Side-chain swaps in a minibinder against ribosomal protein bS6

The site on small ribosomal subunit protein bS6 from a Chloroflexota bacterium posed a mixed chemical problem: a binder had to cover exposed nonpolar side chains on a β-sheet and an adjoining loop while accommodating the charged groups around them.

Target sequence: MAQGETEYEIMVVLHPDIVGEQVDERMAHLRGTLTQHGNDVTEVIDWGRRRLAYPIKQSYEGHYLIAHYDGGADARRDELEQSLLIDEQVLRHLIVRRDH

Starting 86-residue minibinder: QLEKYKQAEIPAEVDPAFVQVIRAYAMYKLGIDPDTLFIVRDGDRFLLKVPADKDLSIEVDADNTATVTVTKDGKTVTVIQNLDDQ

In silico complex, binder last:
């Protein structure tokens, strides 16, 4: 039986229409989505609204969320990514694996 | 001499949204000013360069999978992203 010990970070760029307490709702949603797909979330960070050097889906700003999580043997990265891809409020995501 | 690719020169093989998020991650994790990042052509591949003793590279293979390596002060972070899902 394999145990999860791989650490990940995910950066999610949200549409700039997400403001105020909607940010808290999106942070909870990100935690839930990660947990639903077998990950153990250690932290979710509201990194804030930032200008984009290049527009994404015609937006020149984005609201950045970051989560730190551990992936387990049952984690399904492809299902996680599909969930993010179909979400119209998510402009882009990036998953980083920590190998050290 | 390296050429800057800030807005209009992102190569067709590289999704601009992916480059933008890599720039954001470099600022978040490594403290690199994203305005100092630029894409340069290196043979058959494209690199995302930073000033001084830092490297950020993007390689795109035949299945449209990007491998991004960021090195600062001897620490390396590697990101693997399938571009077809974007």
């Amino acid at each position: 039986m394999a145990q999860g010990e791989t650490e990940y970070e995910i950066m999610v760029v949200l549409h700039p229409d997400i403001v105020g307490e909607q940010v808290d709702e999106r942070m909870a949603h990100l935690r839930g989505t990660l947990t639903q797909h077998g990950n153990d979330v250690t932290e979710v960070i509201d990194w804030g609204r930032r200008r984009l050097a290049y527009p994404i889906k015609q937006s020149y700003e984005g609201h950045y969320l970051i989560a730190h999580y551990d992936g387990g043997a049952d984690a399904r990265r492809d299902e996680l990514e599909q969930s993010l891809l179909i979400d119209e409020q998510v402009l882009r995501h990036l998953i980083v694996r920590r190998d050290h | 001499q390296l050429e800057k690719y800030k807005q209009a020169e992102i190569p067709a093989e590289v999704d601009p949204a992916f480059v933008q998020v890599i720039r954001a991650y470099a600022m978040y994790k490594l403290g690199i000013d994203p305005d100092t990042l630029f894409i340069v052509r290196d043979g058959d591949r494209f690199l995302l360069k930073v000033p001084a003793d830092k490297d950020l590279s993007i390689e795109v293979d035949a299945d449209n999978t990007a491998t991004v390596t960021v090195t600062k002060d001897g620490k390396t972070v590697t990101v693997i992203q399938n571009l077809d899902d974007q």

The binder's first helix lay across target M11, W47, L94 and V96, bordered by target E9, R92 and the Y54 loop. All structures and binding effects were computed estimates, untested by experiment. Each variant introduced swaps into the template, the best binder design so far, and was compared with it.

(1) The P16W/Y25F/Y28L variant was predicted to bind the target worse. In the template, P16 rested against target Y54, while Y25 and Y28 hydrogen-bonded to target E9 and H68, respectively. The variant could not be placed reliably, possibly because both hydroxyl groups were gone.

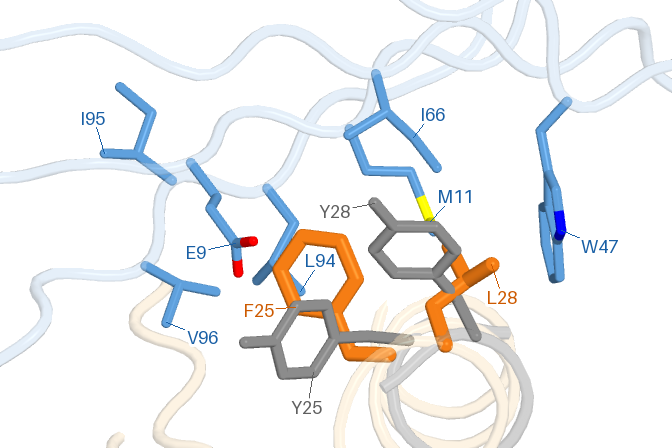
Y28L and Y25F overlaid on the template's pose near target E9, M11 and W47, with old side chains gray, new ones orange and target residues blue. The close-ups each come from a single predicted structure, whose polar contacts are dashed; the description keeps to bonds found in a majority of the models.

(2) The D15Q/F18M/Q81M variant looked like a worse binder than the template in the model. Binder D15 had formed a salt bridge with target R92, F18 had covered target R92 and L94, and Q81 had made only glancing contact. The new binding geometry was uncertain, but neutral glutamine could not have preserved the charge pair.

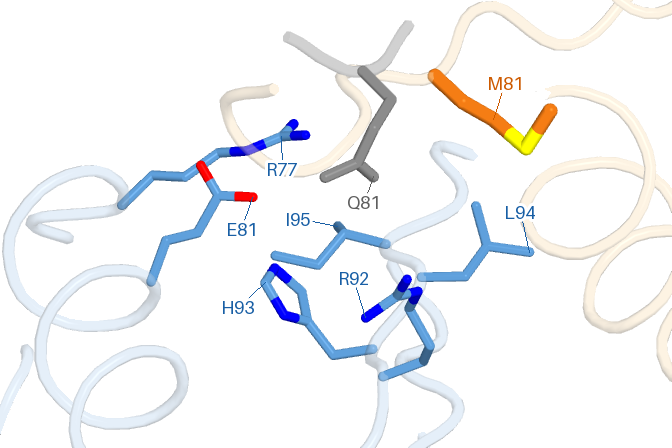
Q81M beside target R77, H93, L94 and I95.

(3) In this model, Y28Q/K29L/L83Q appeared to weaken binding. The swaps removed a ring that had contacted target M11, W47 and I66 and a charge paired with target E9; binder L83 had been peripheral. Either loss might explain why no clear binding mode emerged.

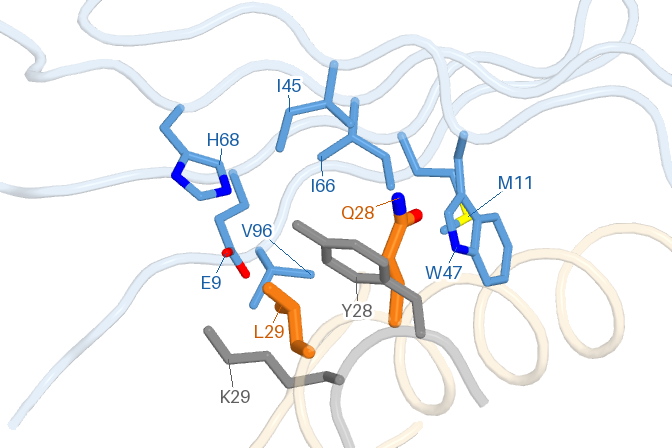
Y28Q and K29L overlaid on the template's pose near target E9, W47 and H68.

(4) Carrying F18Y/A24I, the binder was predicted to be impaired relative to the template. Binder A24 had fitted against target M11 and Y64, where a branched isoleucine may have lacked room. Without a dependable structure, the role of the added hydroxyl at binder position 18 was unclear.

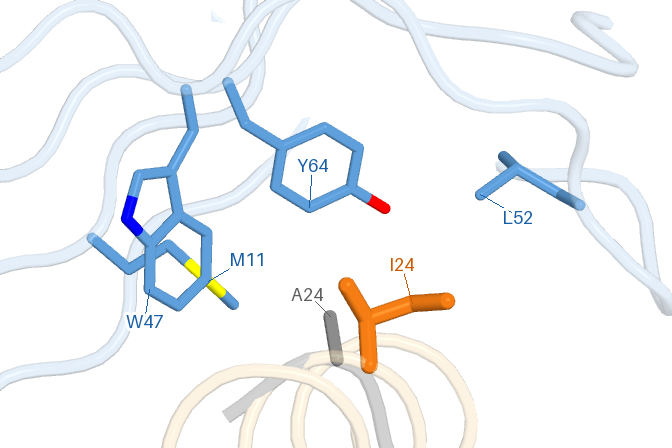
A24I beside target M11, L52 and Y64.

(5) The I22D/T76Q variant was computed to bind less well. Binder I22 had touched target L94, whereas T76 had no persistent partner. The new contacts were unresolved, although a carboxylate beside leucine would probably shed water without compensation.

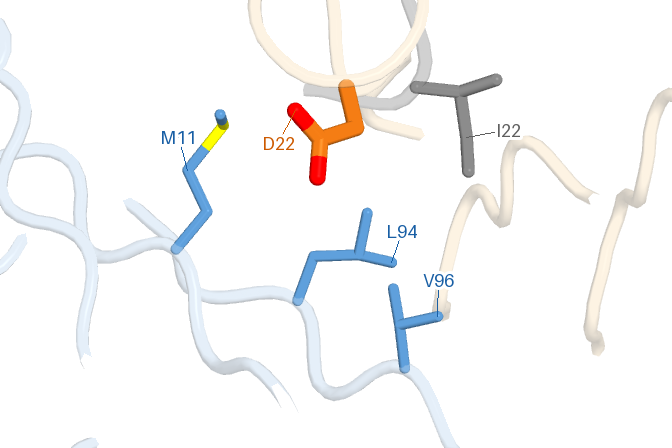
I22D overlaid on the template's pose near target M11, L94 and V96.

(6) The Y28R/V79I variant looked weaker than the template in the prediction. Binder Y28 had occupied the patch around target W47, and V79 had met target L94 and V96. No trustworthy arrangement was found; a flexible, charged arginine plausibly suited that largely nonpolar patch poorly.

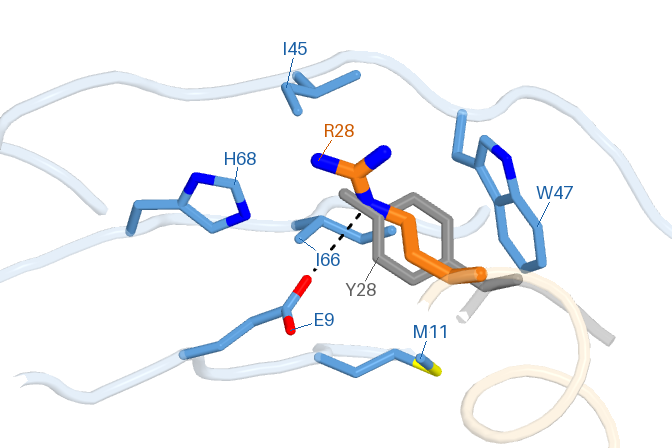
Y28R among target M11, W47, I66 and H68.

(7) As modeled, Y25F/K29H appeared to leave the binder worse at binding the target. Both original residues had engaged target E9, by a hydrogen bond and a salt bridge. Phenylalanine lacks the hydroxyl and histidine is mostly neutral, so that carboxylate may have lost both partners, although the complex was too uncertain to show this.

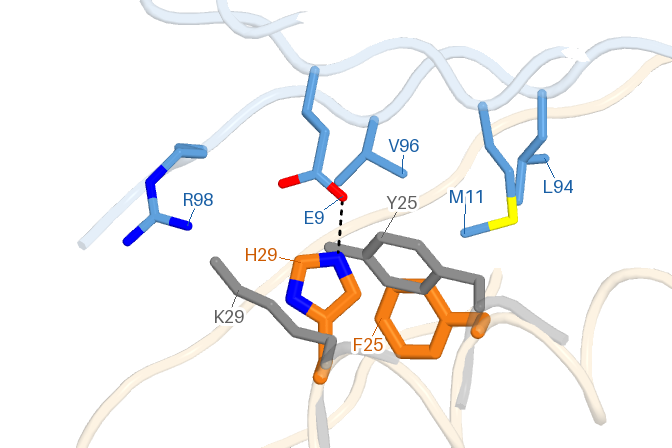
Y25F and K29H near target E9, V96 and R98.

(8) With A24W/Q86L, predicted binding fell below the template's. Binder Q86 had hydrogen-bonded to target R92, and A24 had sat close to target M11 and Y64. Tryptophan may have forced the helix off the sheet, consistent with the absence of a well-defined placement.

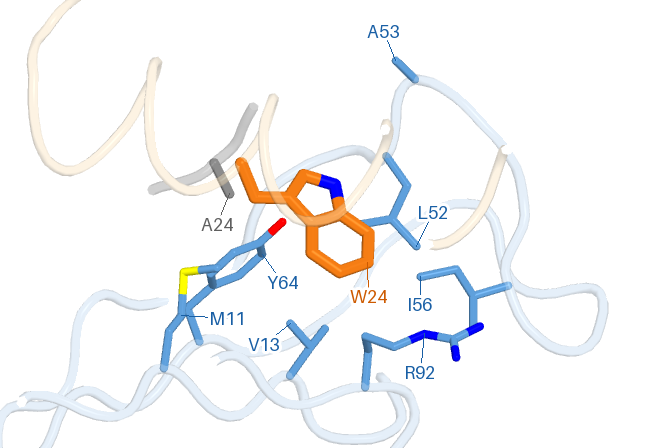
A24W among target M11, L52, I56 and Y64.

(9) The Q20K/Y25W variant was predicted to bind more weakly. Binder Q20 had hydrogen-bonded to the backbone of target A53 and Y54, and Y25 to target E9. The variant's orientation remained doubtful, and the longer lysine and broader tryptophan may have been unable to reproduce those bonds.

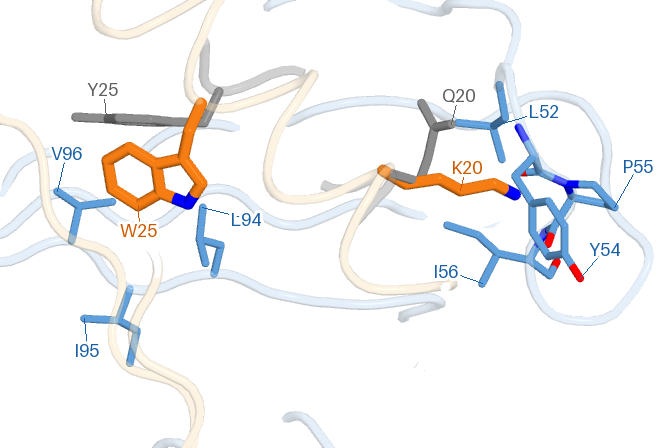
Q20K and Y25W overlaid on the template's pose near target L52, Y54 and L94.

(10) The A17L/F18M variant looked neither better nor worse than the template in the model. Binder L17 kept alanine's contact with target R92 but not with I56, and M18 only grazed the surface that phenylalanine had covered. Binder P16 also lost contact with target Y54. These losses did not explain the even outcome, and the swaps were not retained.

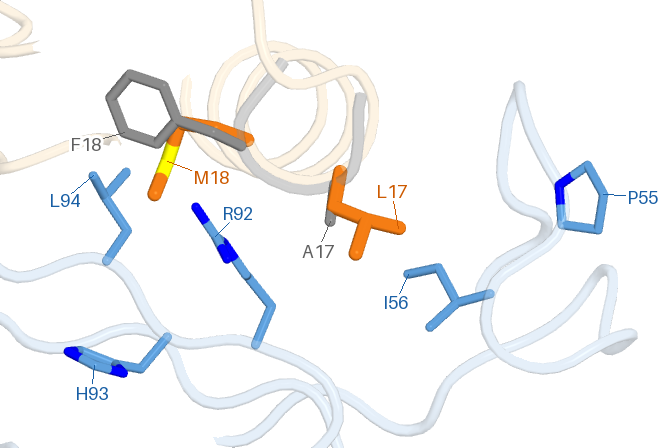
A17L and F18M near target I56, R92 and L94.

(11) In this model, P16V/Y25L/Q81M appeared to reduce binding. Binder Y25 had spanned target M11, L94 and V96 while bonding to target E9, a dual role that leucine could not fill. Replacing the proline beside target Y54 may also have mattered, but no new contacts could be assigned.

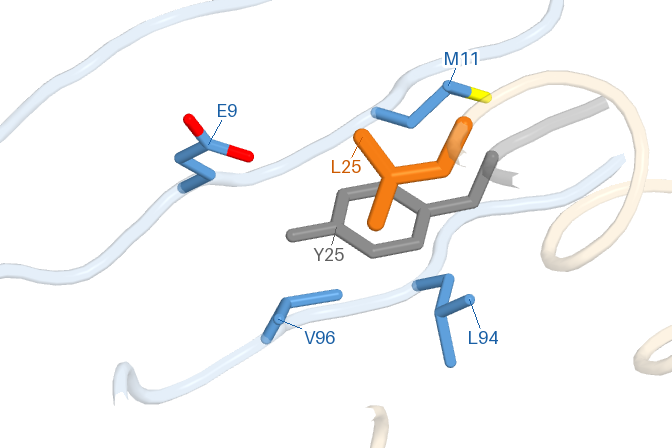
Y25L beside target E9, M11, L94 and V96.

(12) Carrying P16K/A24L/Q81K, the binder was impaired in computed binding. It found no convincing position on the target. Leucine may have crowded target M11 and Y64, while the lysines added positive charge near target Y54 and near target R77 and R92.

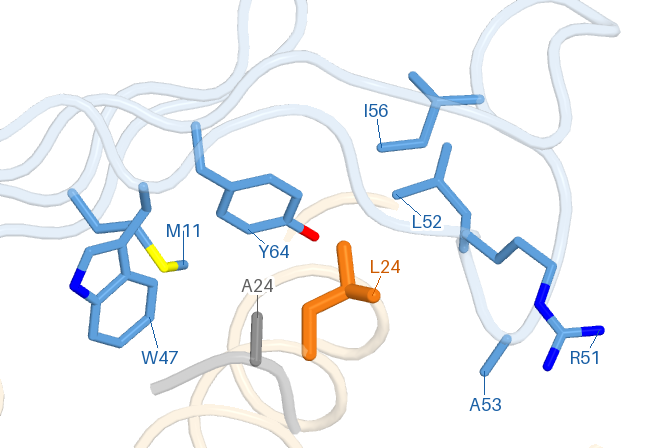
A24L among target M11, W47, L52 and Y64.

(13) The Y28M/L83K variant was predicted to bind worse. Binder L83 had only brushed target R92, whereas Y28 had lain against target M11, W47 and I66. The geometry was unresolved; methionine may have been a poor substitute for a flat ring, or lysine may have repelled the arginine.

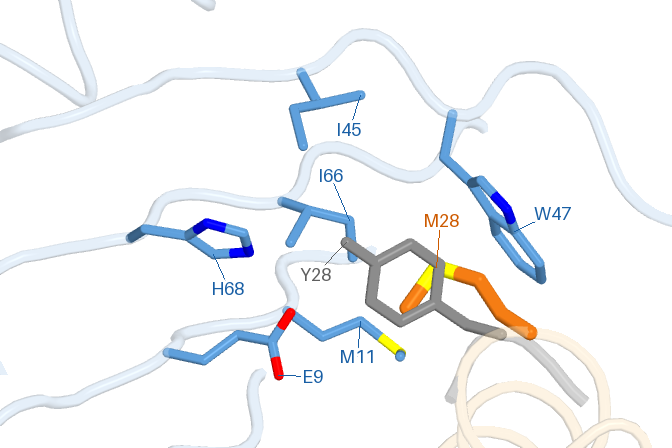
Y28M near target M11, W47 and I66.

(14) The A17L/Y28F/V79L variant looked like a poorer binder than the template when modeled. Phenylalanine kept the ring but lacked the hydroxyl that had reached target H68. With no reliable complex, that loss could not be separated from added bulk near target R92 and V96, although A17L had been tolerated in variant 10.

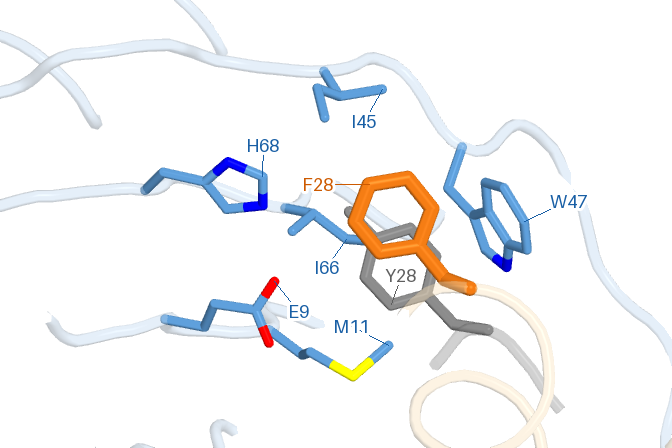
Y28F near target W47, I66 and H68.

(15) In the calculation, I22F/Y25F appeared to leave the binder less able to bind. Both original side chains had touched target L94, and their replacements could not be located with confidence. Crowding there and loss of the hydrogen bond to target E9 were both plausible causes.

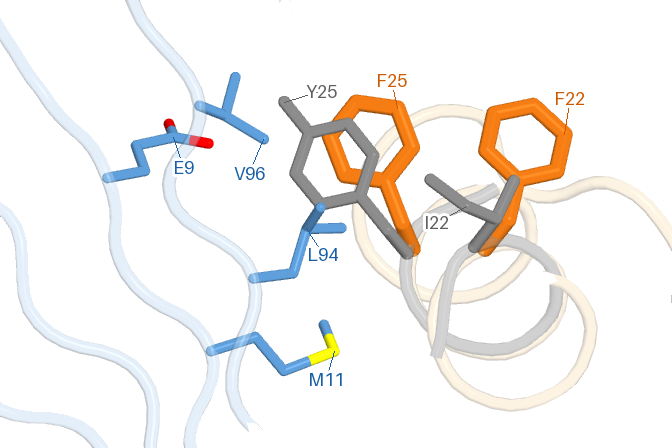
Y25F and I22F beside target E9, M11 and L94.

(16) With Y28L/I80E, the binder was expected to bind less well than the template. Binder I80 had bonded to target R77 through its backbone, which glutamate could in principle also do. Losing the ring beside target W47 therefore seemed the likelier cause, though the docking was uncertain.

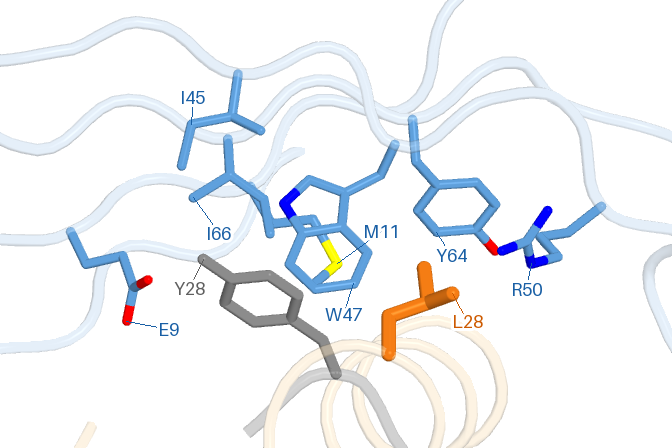
Y28L among target M11, W47, Y64 and I66.

(17) The A17S/F18Y/F38A variant was predicted to bind the target better. Binder S17, still small but now polar, hydrogen-bonded to target R92 and touched target Y54 and I56. Binder Y18 kept a ring against target R92 and L94, while position 38 had no stable target contact before or after. Elsewhere, binder V21 reached target V13, and binder F46 replaced I10 against target Y54, although binder A24 lost target M11. The gain may have reflected this resettling, and all three swaps entered the template.

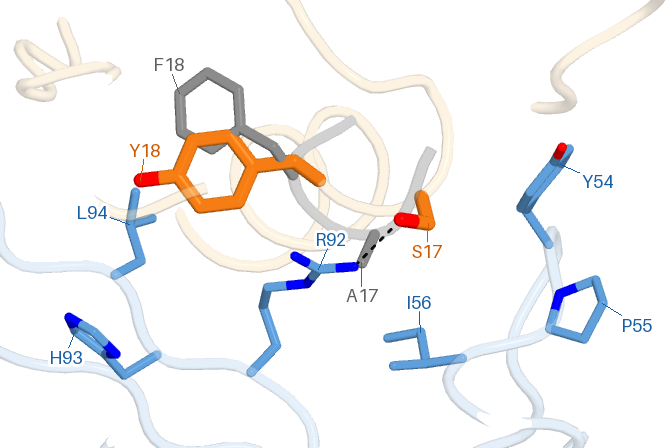
A17S and F18Y near target Y54, I56, R92 and L94.

(18) The R23I/Q81E variant looked like a far better binder than the new template in the model. Binder R23 had skimmed target A53, and I23 made no lasting contact. Binder E81 stayed against target L94 but lacked the hydrogen bond that Q81 had made to the target I95 backbone in this template; the bond from binder S17 to target R92 also disappeared. These local changes did not explain the large gain. It may have arisen farther away, where binder D35 now met target R50 and bonded to the target R51 backbone, and binder I39 reached target A53. Both swaps were carried forward.

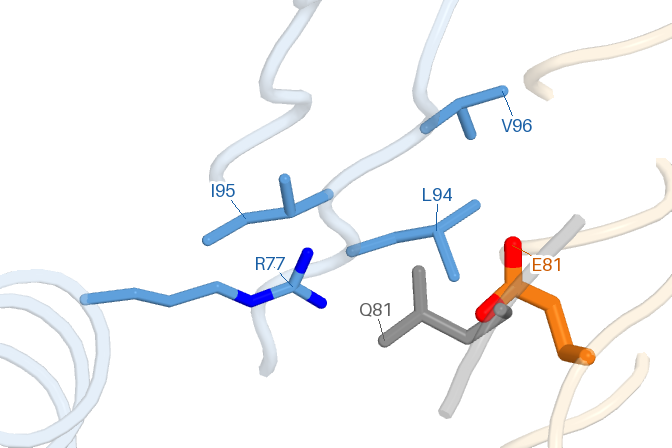
Q81E beside target R77, L94 and I95.

(19) In this model, S17W/I22W appeared to leave the binder worse at binding. Binder W17 remained against target Y54 and added a hydrogen bond to the target P55 backbone, while W22 still touched target L94. Binder L37 reached target A53, but binder V21 lost target L94, suggesting that the large rings disturbed the seating of the helix. The template was kept.

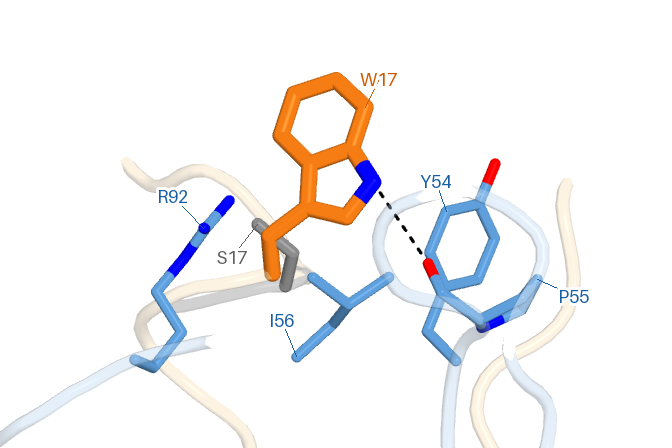
S17W near target Y54, P55, I56 and R92.

The best design was variant 18, which carried A17S/F18Y/R23I/F38A/Q81E. It had a confidently modeled interface and was predicted to bind far better than the starting design.

Final sequence: QLEKYKQAEIPAEVDPSYVQVIIAYAMYKLGIDPDTLAIVRDGDRFLLKVPADKDLSIEVDADNTATVTVTKDGKTVTVIENLDDQ

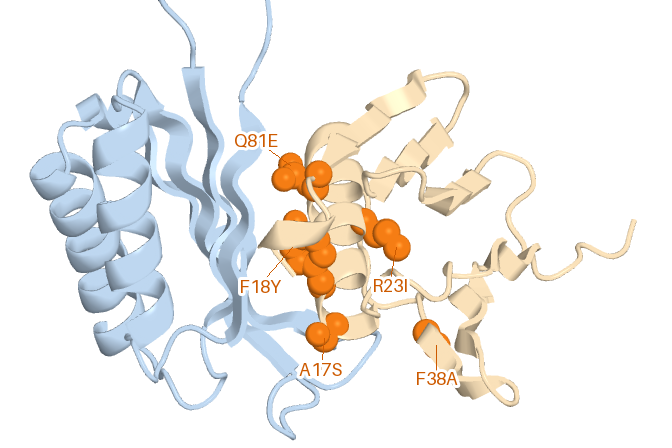
The final complex, with the target pale blue, the binder pale orange and side chains that differ from the start as orange spheres.

Overall, the predictions favored a helix with a nonpolar center and polar partners for the site's rim. Binder V21 and I22 supplied aliphatic contact with target L94, Y28 covered target M11, W47 and I66, and Y25 covered the sheet while joining K29 in engaging target E9. A small A24 fitted against target Y64, and an aromatic residue at binder position 18 lay over target R92 and L94. The target segment from R50 to Y54 was held by binder P16 and S17, hydrogen bonds from Q20, the acidic D33 and D35, and a backbone pairing between binder I39 and target A53.

The predictions disfavored variants that enlarged binder A24, replaced Y25 or Y28, put charge or a large ring at position 22, or replaced P16, Q20 or K29. Both gains left these residues intact and combined swaps at or beyond the edge of the interface. Because every variant carried several swaps, these preferences remained inferences from combinations.